The target is a DUF4085 domain-containing protein from Oscillospiraceae.

Target sequence: MKYFKKEYWEMMNSIDKNERNEAFEKWNNSVRKYSAEFEKASADLPEAFLKHYLNSQNFHDAIVTQINYMTIGDDKGKVDIGISTVENHYVITYLDVEKFLVDIPQDKHWLGGEMRWGYDEFEKVKGGLWEHRILTDGGEIQIIYKKLKIQ

Starting nanobody, numbered sequentially along the chain: QVQLVESGGGLVQAGGSLRLSCAVSGRTLSLYIIGWFRQAPGKEREFVAGISWYTGTTYVADSAKGRFTISRDNAKNSVYLQMDSLKPEDTALYYCAALLLWASGFLYIPEAYAYWGQGTQVTVSS

Predicted starting complex, target first:
């Protein structure tokens, strides 16, 4: 994560008021910086994705139901991320995937727990590619891809 | 950058009504929840109501439920707080504030709001 750092998110839940206030100050600074980048980048995101994304409050608190990676002819990567919002199910499909990293530490014990989408970041990168970084309560997901779909 | 300007405050008798307005300007307002907070003398700011700019979804604090209504007028770039059945304990400085959707999990927390207005005074006489 470049902006929405796990450490800030954890400190915002501290019992110490001074730690909370410092964390919110850092968080708000990151949010201002990222919102300016998102404003520019969102013009090039698919209209259907952006509509569902904004209608679902940027998927905040959505349940991550599945994470699938497969190769499709000519070694091109495809990633599907299934999510469940209060009202809907979606599958986010990433095509021409050049990087896929899932970092979910095994030291977490989620008795009956579900992986919740916290925050995410889109960035345009080299070669007409995109990076999508997702912070969950169970870990982080990073995807570098060319094309994005949602169903 | 978002700018917010409150108006419509004043003195009102208990049981009366008042409508607050928040004029909102800035780019990409679809990324914001607009919230109303209030601060009585010697107290911390507390959340009153909020509205998502894009969806129109509303949020109302328990202390205001059934008495206060939040609404939005996209053509006028304005958010309204209709306050009915006012009580002396509603006396406070009322602020309009903007929360980016990436902080929506902290709707009730004033420190999570990135932009603030100057406030408008509401005084409810007994």
């Amino acid at each position: 994560m470049k902006y929405f750092k796990k450490e800030y998110w954890e400190m915002m839940n501290s019992i110490d008021k001074n730690e909370r206030n410092e964390a919110f100050e850092k968080w708000n600074n990151s949010v201002r910086k990222y919102s300016a980048e998102f404003e520019k980048a969102s013009a090039d995101l698919p209209e259907a994705f952006l509509k569902h994304y904004l209608n679902s409050q940027n998927f905040h608190d959505a349940i991550v139901t599945q994470i699938n990676y497969m190769t499709i002819g000519d070694d091109k990567g495809k990633v599907d991320i299934g999510i469940s919002t209060v009202e809907n199910h979606y599958v986010i499909t990433y095509l021409d995937v050049e990087k896929f990293l899932v970092d979910i530490p095994q030291d977490k014990h989620w008795l009956g727990g579900e992986m919740r989408w916290g925050y995410d970041e889109f960035e345009k990168v080299k070669g007409g590619l995109w990076e999508h970084r997702i912070l969950t309560d169970g870990g982080e997901i990073q995807i570098i891809y060319k094309k994005l779909k949602i169903q | 950058q978002v700018q917010l300007v409150e108006s419509g405050g004043g003195l009102v008798q208990a049981g009366g009504s008042l409508r607050l307005s928040c004029a909102v300007s800035g780019r990409t307002l679809s990324l914001y929840i607009i919230g109303w907070f209030r601060q009585a003398p010697g107290k911390e700011r507390e959340f009153v109501a909020g509205i998502s700019w894009y969806t129109g979804t509303t949020y109302v604090a328990d202390s205001a439920k059934g008495r206060f209504t939040i609404s939005r007028d996209n053509a006028k770039n304005s958010v309204y707080l209709q306050m009915d059945s006012l009580k002396p304990e509603d006396t406070a400085l009322y602020y309009c504030a903007a929360l980016l959707l990436w902080a929506s999990g902290f709707l009730y927390i004033p420190e999570a709001y990135a932009y603030w207005g100057q406030g408008t005074q509401v005084t409810v006489s007994s």

All structures and effects here are computed predictions, judged at the binding interface rather than measured.

The binder's F106 and E111, in CDR3, both rest on the target's F24, and F106 also contacts M12. What are F106E and E111W together likely to do to binding? Likely diminish it greatly. No reliable pose emerges. A charge beside that greasy patch may be costly, or the tryptophan too bulky, but we cannot separate the two.

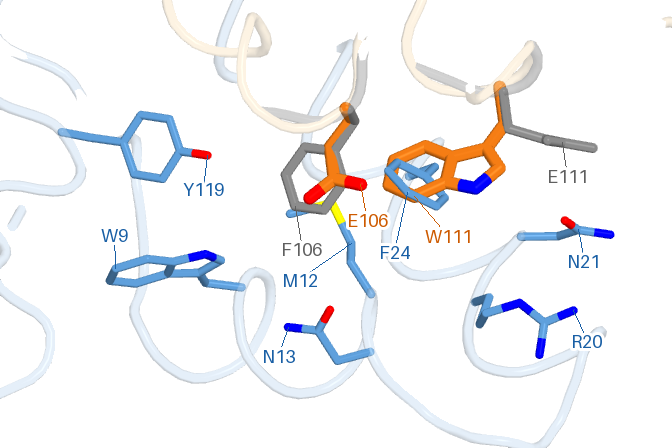
E111W and F106E overlaid on the earlier pose near the target's M12 and F24, with old side chains gray, new ones orange and target residues blue. In every panel, a dashed line is a polar contact in that particular model; the text goes by what most predictions agree on, which may be fewer bonds.

In CDR2, the binder's Y54 lies against the target's L54. How is predicted binding affected by Y54R? It isn't, really. Arginine keeps that contact and adds packing and a hydrogen bond with the target's N55, perhaps just offsetting the lost ring. The parent sequence stays.

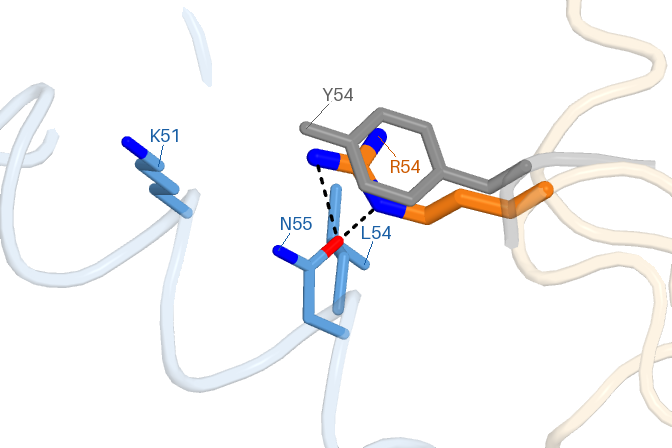
Y54R beside the target's K51, L54 and N55.

Return to the binder's F106, on the target's M12 and F24, and add A114, a CDR3 residue without a steady contact. Should F106L with A114E be avoided? Yes, predicted binding drops sharply. Again the pose is uncertain, so contacts cannot tell us which mutation is responsible.

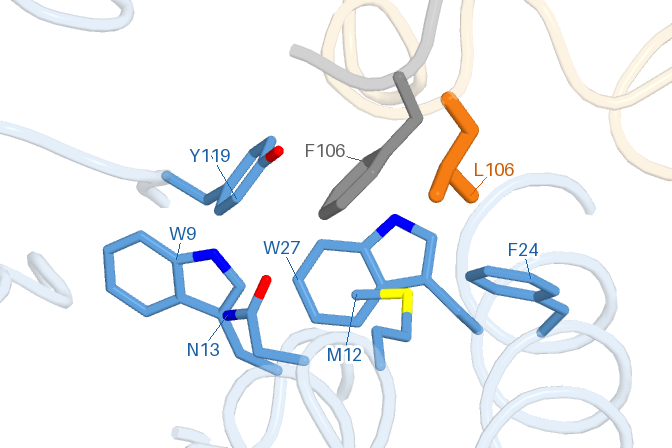
F106L near the target's M12, F24 and W27.

The binder's Y32, in CDR1, has no lasting contact, while its Y54 meets the target's L54. True or false: compared with the parent sequence, Y32N with Y54N changes predicted binding very little. False; it improves, and both mutations carry forward. N32 grazes the target's Q57, and N54 packs against the target's L54 and hydrogen-bonds to its backbone. The pose shifts too: the binder's L29 reaches the target's E39, and L101 reaches F4 and W27, while L31 leaves F38. Removing two large rings may allow a better overall seating.

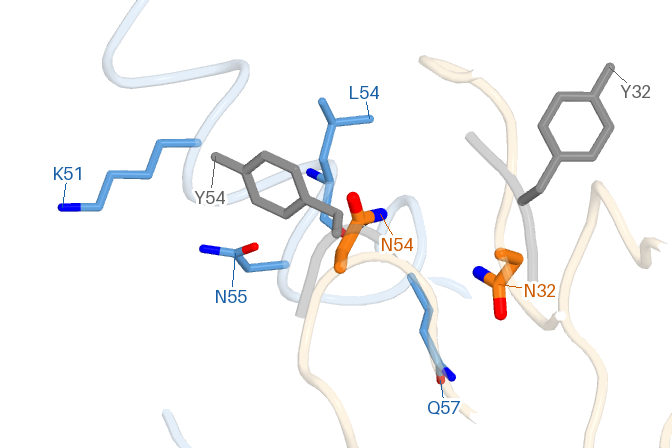
Y54N and Y32N near the target's L54, N55 and Q57.

The binder's F106 still covers the target's M12 and F24, and neighboring L107 has no steady partner. What are F106G and L107Y likely to do to binding? Likely enhance it, giving a new parent sequence. Neither new residue holds a contact. Instead, the binder's W102 regains the target's F4 and forms a backbone hydrogen bond with W27, while L101 leaves both and N54 loses its hydrogen bond. CDR3 may be settling differently. Either mutation could be responsible, but the phenylalanine is evidently dispensable here.

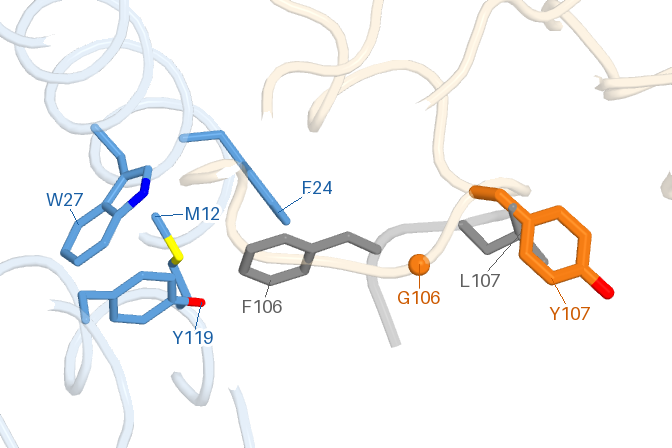
F106G and L107Y with the target's M12, F24, W27 and Y119.

The binder's S30, in CDR1, skims the target's S35, F38 and E39, and L100, in CDR3, sits on V31. How is predicted binding affected by S30N with L100G? Negatively, and by a lot. Glycine abandons V31, N30 only brushes S35 and F38, and the binder's L29 loses its hold on E39. New contacts from its R27 and A114 do not compensate. Stripping the side chain at 100 is a plausible cause, though S30N may contribute.

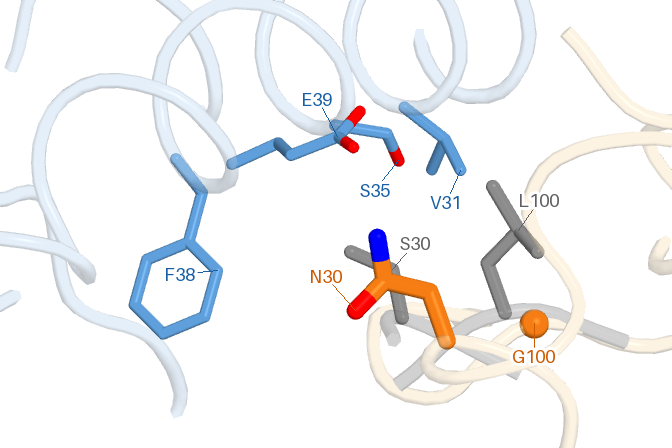
S30N and L100G near the target's V31, S35, F38 and E39.

With the binder's L100 back on the target's V31, consider also I109, in CDR3, which just reaches F24. Should L100F with I109M be avoided? Not necessarily; the prediction is neutral. F100 covers V31 and S35, and M109 leans on F24, but the binder's S104 loses a hydrogen bond to the target's Y119. The extra packing seems to buy little, and the parent sequence stands.

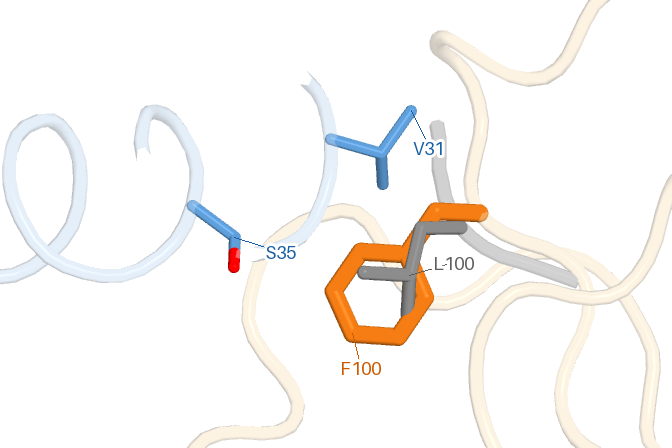
L100F beside the target's V31 and S35.

The binder's L29, in CDR1, nestles against the target's F38 and E39, with a backbone hydrogen bond to E39. True or false: L29N changes predicted binding very little. False; it deteriorates. Asparagine retains only a glancing contact with E39. This single mutation suggests that the face of F38 prefers a hydrophobic partner to a polar amide.

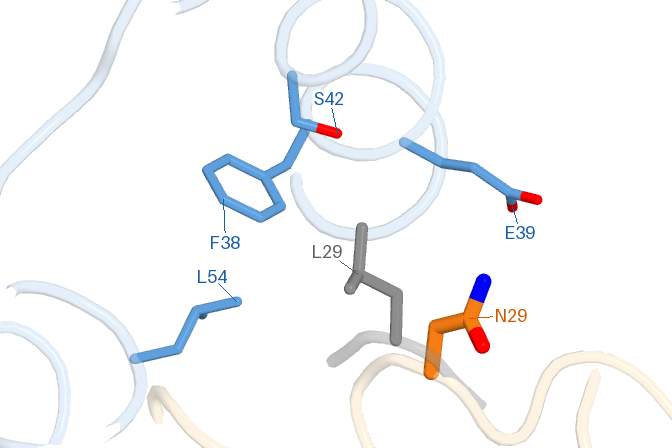
L29N near the target's F38, E39, S42 and L54.

By this step, the binder's N54 makes only slight contact with the target's L54. What is N54R likely to do to binding? Likely enhance it, and the mutation joins the parent sequence. Arginine packs against that leucine and hydrogen-bonds to the target's N55, although the binder's L29 gives up its backbone bond. Length probably lets arginine bridge the gap. It was neutral earlier, but then it replaced a well-packed tyrosine in a different background.

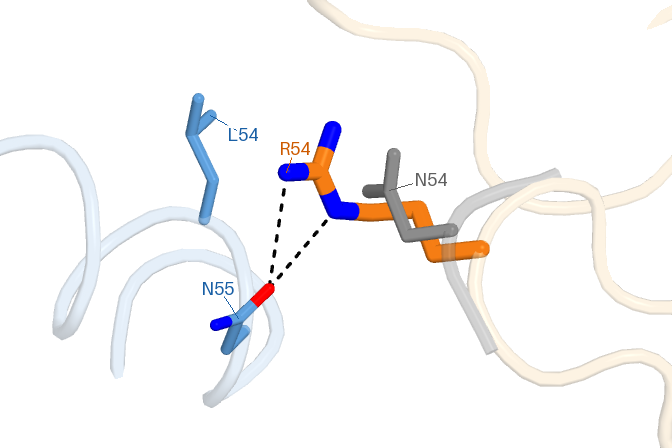
N54R beside the target's L54 and N55.

In CDR3, the binder's W102 contacts the target's F4, Y34, S35 and F38, hydrogen-bonds to Y53, and bonds through its backbone to W27. How is predicted binding affected by W102L? Very negatively. Leucine keeps F4, Y34 and the backbone bond and picks up N58, but loses S35, F38 and Y53. This aromatic pocket appears to need tryptophan's broad ring and its NH donor.

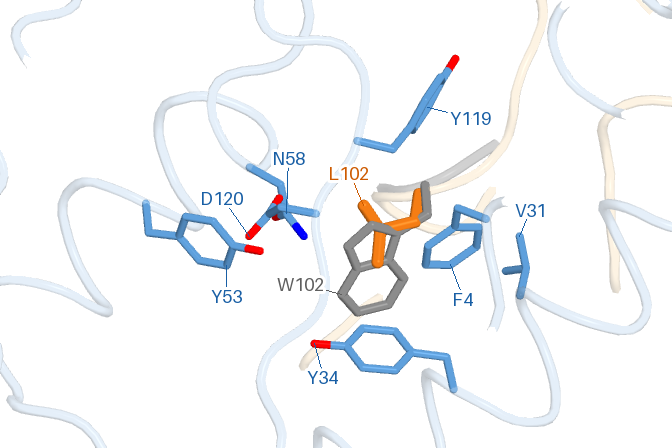
W102L among the target's F4, Y34, Y53 and N58.

The binder's L29 now spans the target's F38, E39 and L54, while R54 engages the target's L54 and N55. Should L29T with R54L be avoided? Yes, predicted binding falls steeply. Threonine trades its packing for a hydrogen bond to E39, and the new leucine touches N55 but cannot hydrogen-bond through its side chain. The binder's W102 also loses its bond to Y53. Both sites probably suffer, in unknown proportions.

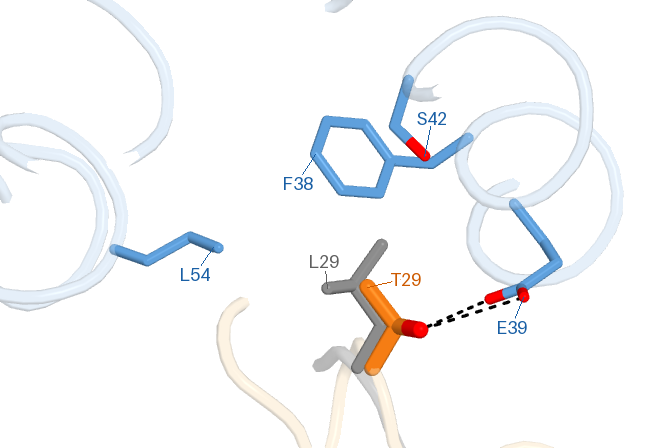
L29T near the target's F38, E39, S42 and L54.

The binder's W102 occupies its aromatic pocket, and the backbone of its A114 hydrogen-bonds to the target's R32. True or false: W102M with A114E changes predicted binding very little. False; it deteriorates badly. Methionine keeps the pocket contacts and adds the target's V31, but loses the bond to Y53. E114 forms a salt bridge with R32, while the binder's Y115 comes off that arginine. Given W102L, the missing tryptophan is a strong suspect, though A114E has now appeared in two poor pairs.

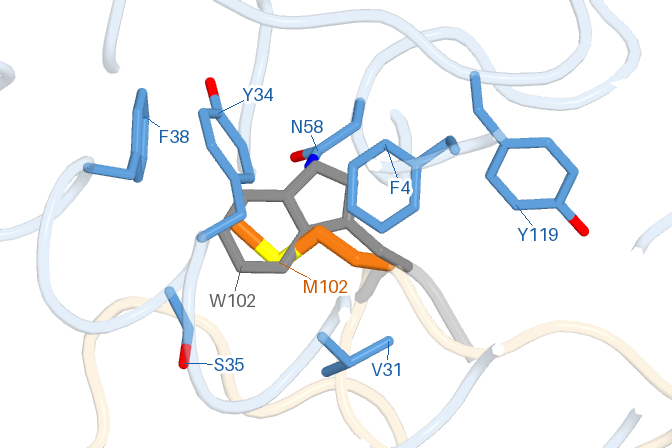
W102M among the target's F4, V31, Y34, S35 and F38.

What is L100H, at the binder's contact with the target's V31, likely to do to binding? Likely nothing, so the parent sequence remains. Histidine also rests on V31. The binder's A114 gains contact with the target's N28, and S104 loses its bond to Y119. Position 100 seems to accept varied side chains that can reach the valine.

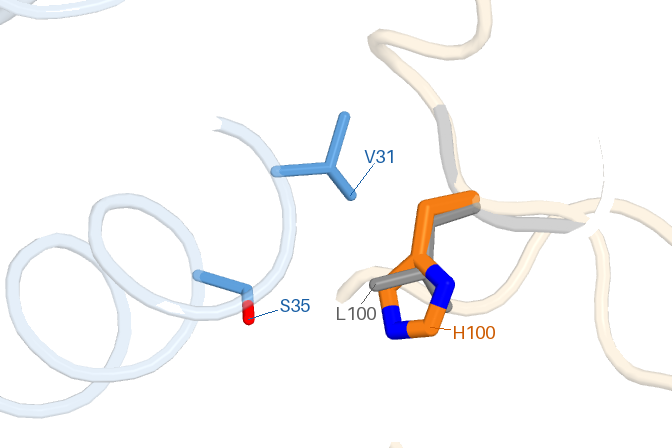
L100H beside the target's V31 and S35.

The binder's S104, in CDR3, tucks against the target's M12 and W27 and hydrogen-bonds to Y119. How is predicted binding affected by S104A? Hardly at all, and serine stays. Alanine preserves the packing without the hydrogen bond, suggesting that the hydroxyl contributes little.

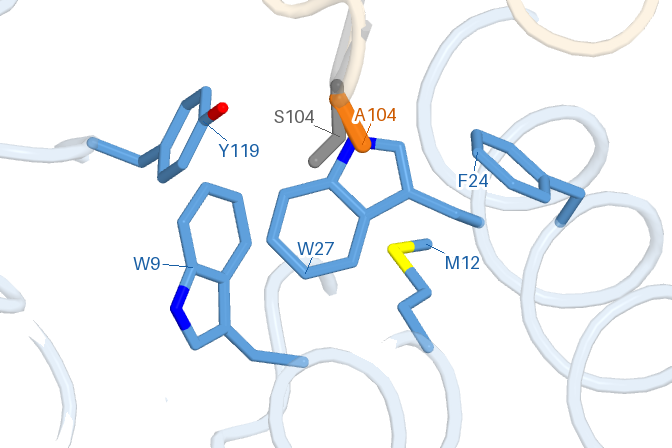
S104A near the target's M12, W27 and Y119.

The binder's A112, in CDR3, lightly touches the target's F24 and N28. Should A112L be avoided? Yes, predicted binding drops heavily. Leucine does pack against F24, so the contacts do not explain the loss. Its bulk may strain the loop.

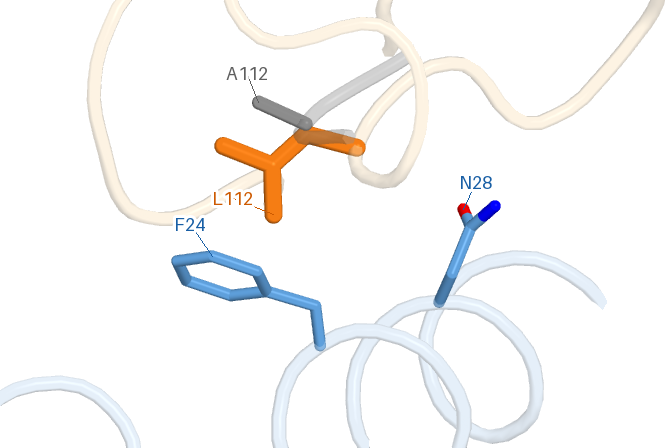
A112L beside the target's F24 and N28.

The best design overall comes from the N54R step. It differs from the start by Y32N, Y54R, F106G and L107Y, and has a confidently modelled interface and far better predicted binding.

Final sequence: QVQLVESGGGLVQAGGSLRLSCAVSGRTLSLNIIGWFRQAPGKEREFVAGISWRTGTTYVADSAKGRFTISRDNAKNSVYLQMDSLKPEDTALYYCAALLLWASGGYYIPEAYAYWGQGTQVTVSS

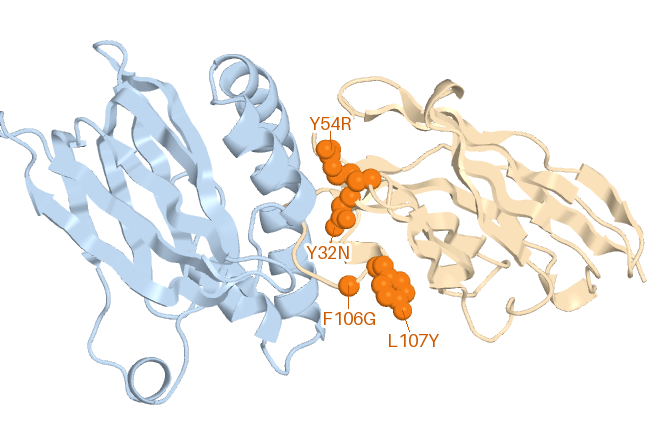
The final complex, with the target pale blue, the binder pale orange and side chains that differ from the start as orange spheres.

So what does this target want from a binder? The predictions favor tryptophan at 102, packed among the target's F4, Y34 and F38 and hydrogen-bonded to Y53. They favor hydrophobic leucine at 29 against F38, and a long hydrogen-bond donor, arginine, at 54 to reach the target's L54 and N55. They also favor keeping the pairs N32 with a substituted 54 and G106 with Y107, whose individual contributions remain unresolved. Position 100 tolerates leucine, histidine or phenylalanine against V31, and 104 accepts serine or alanine. The predictions argue against polar residues at 29, aliphatic replacements at 102 and bulk at 112, and they counsel caution with glycine at 100 and glutamate at 114, each tested only alongside another mutation.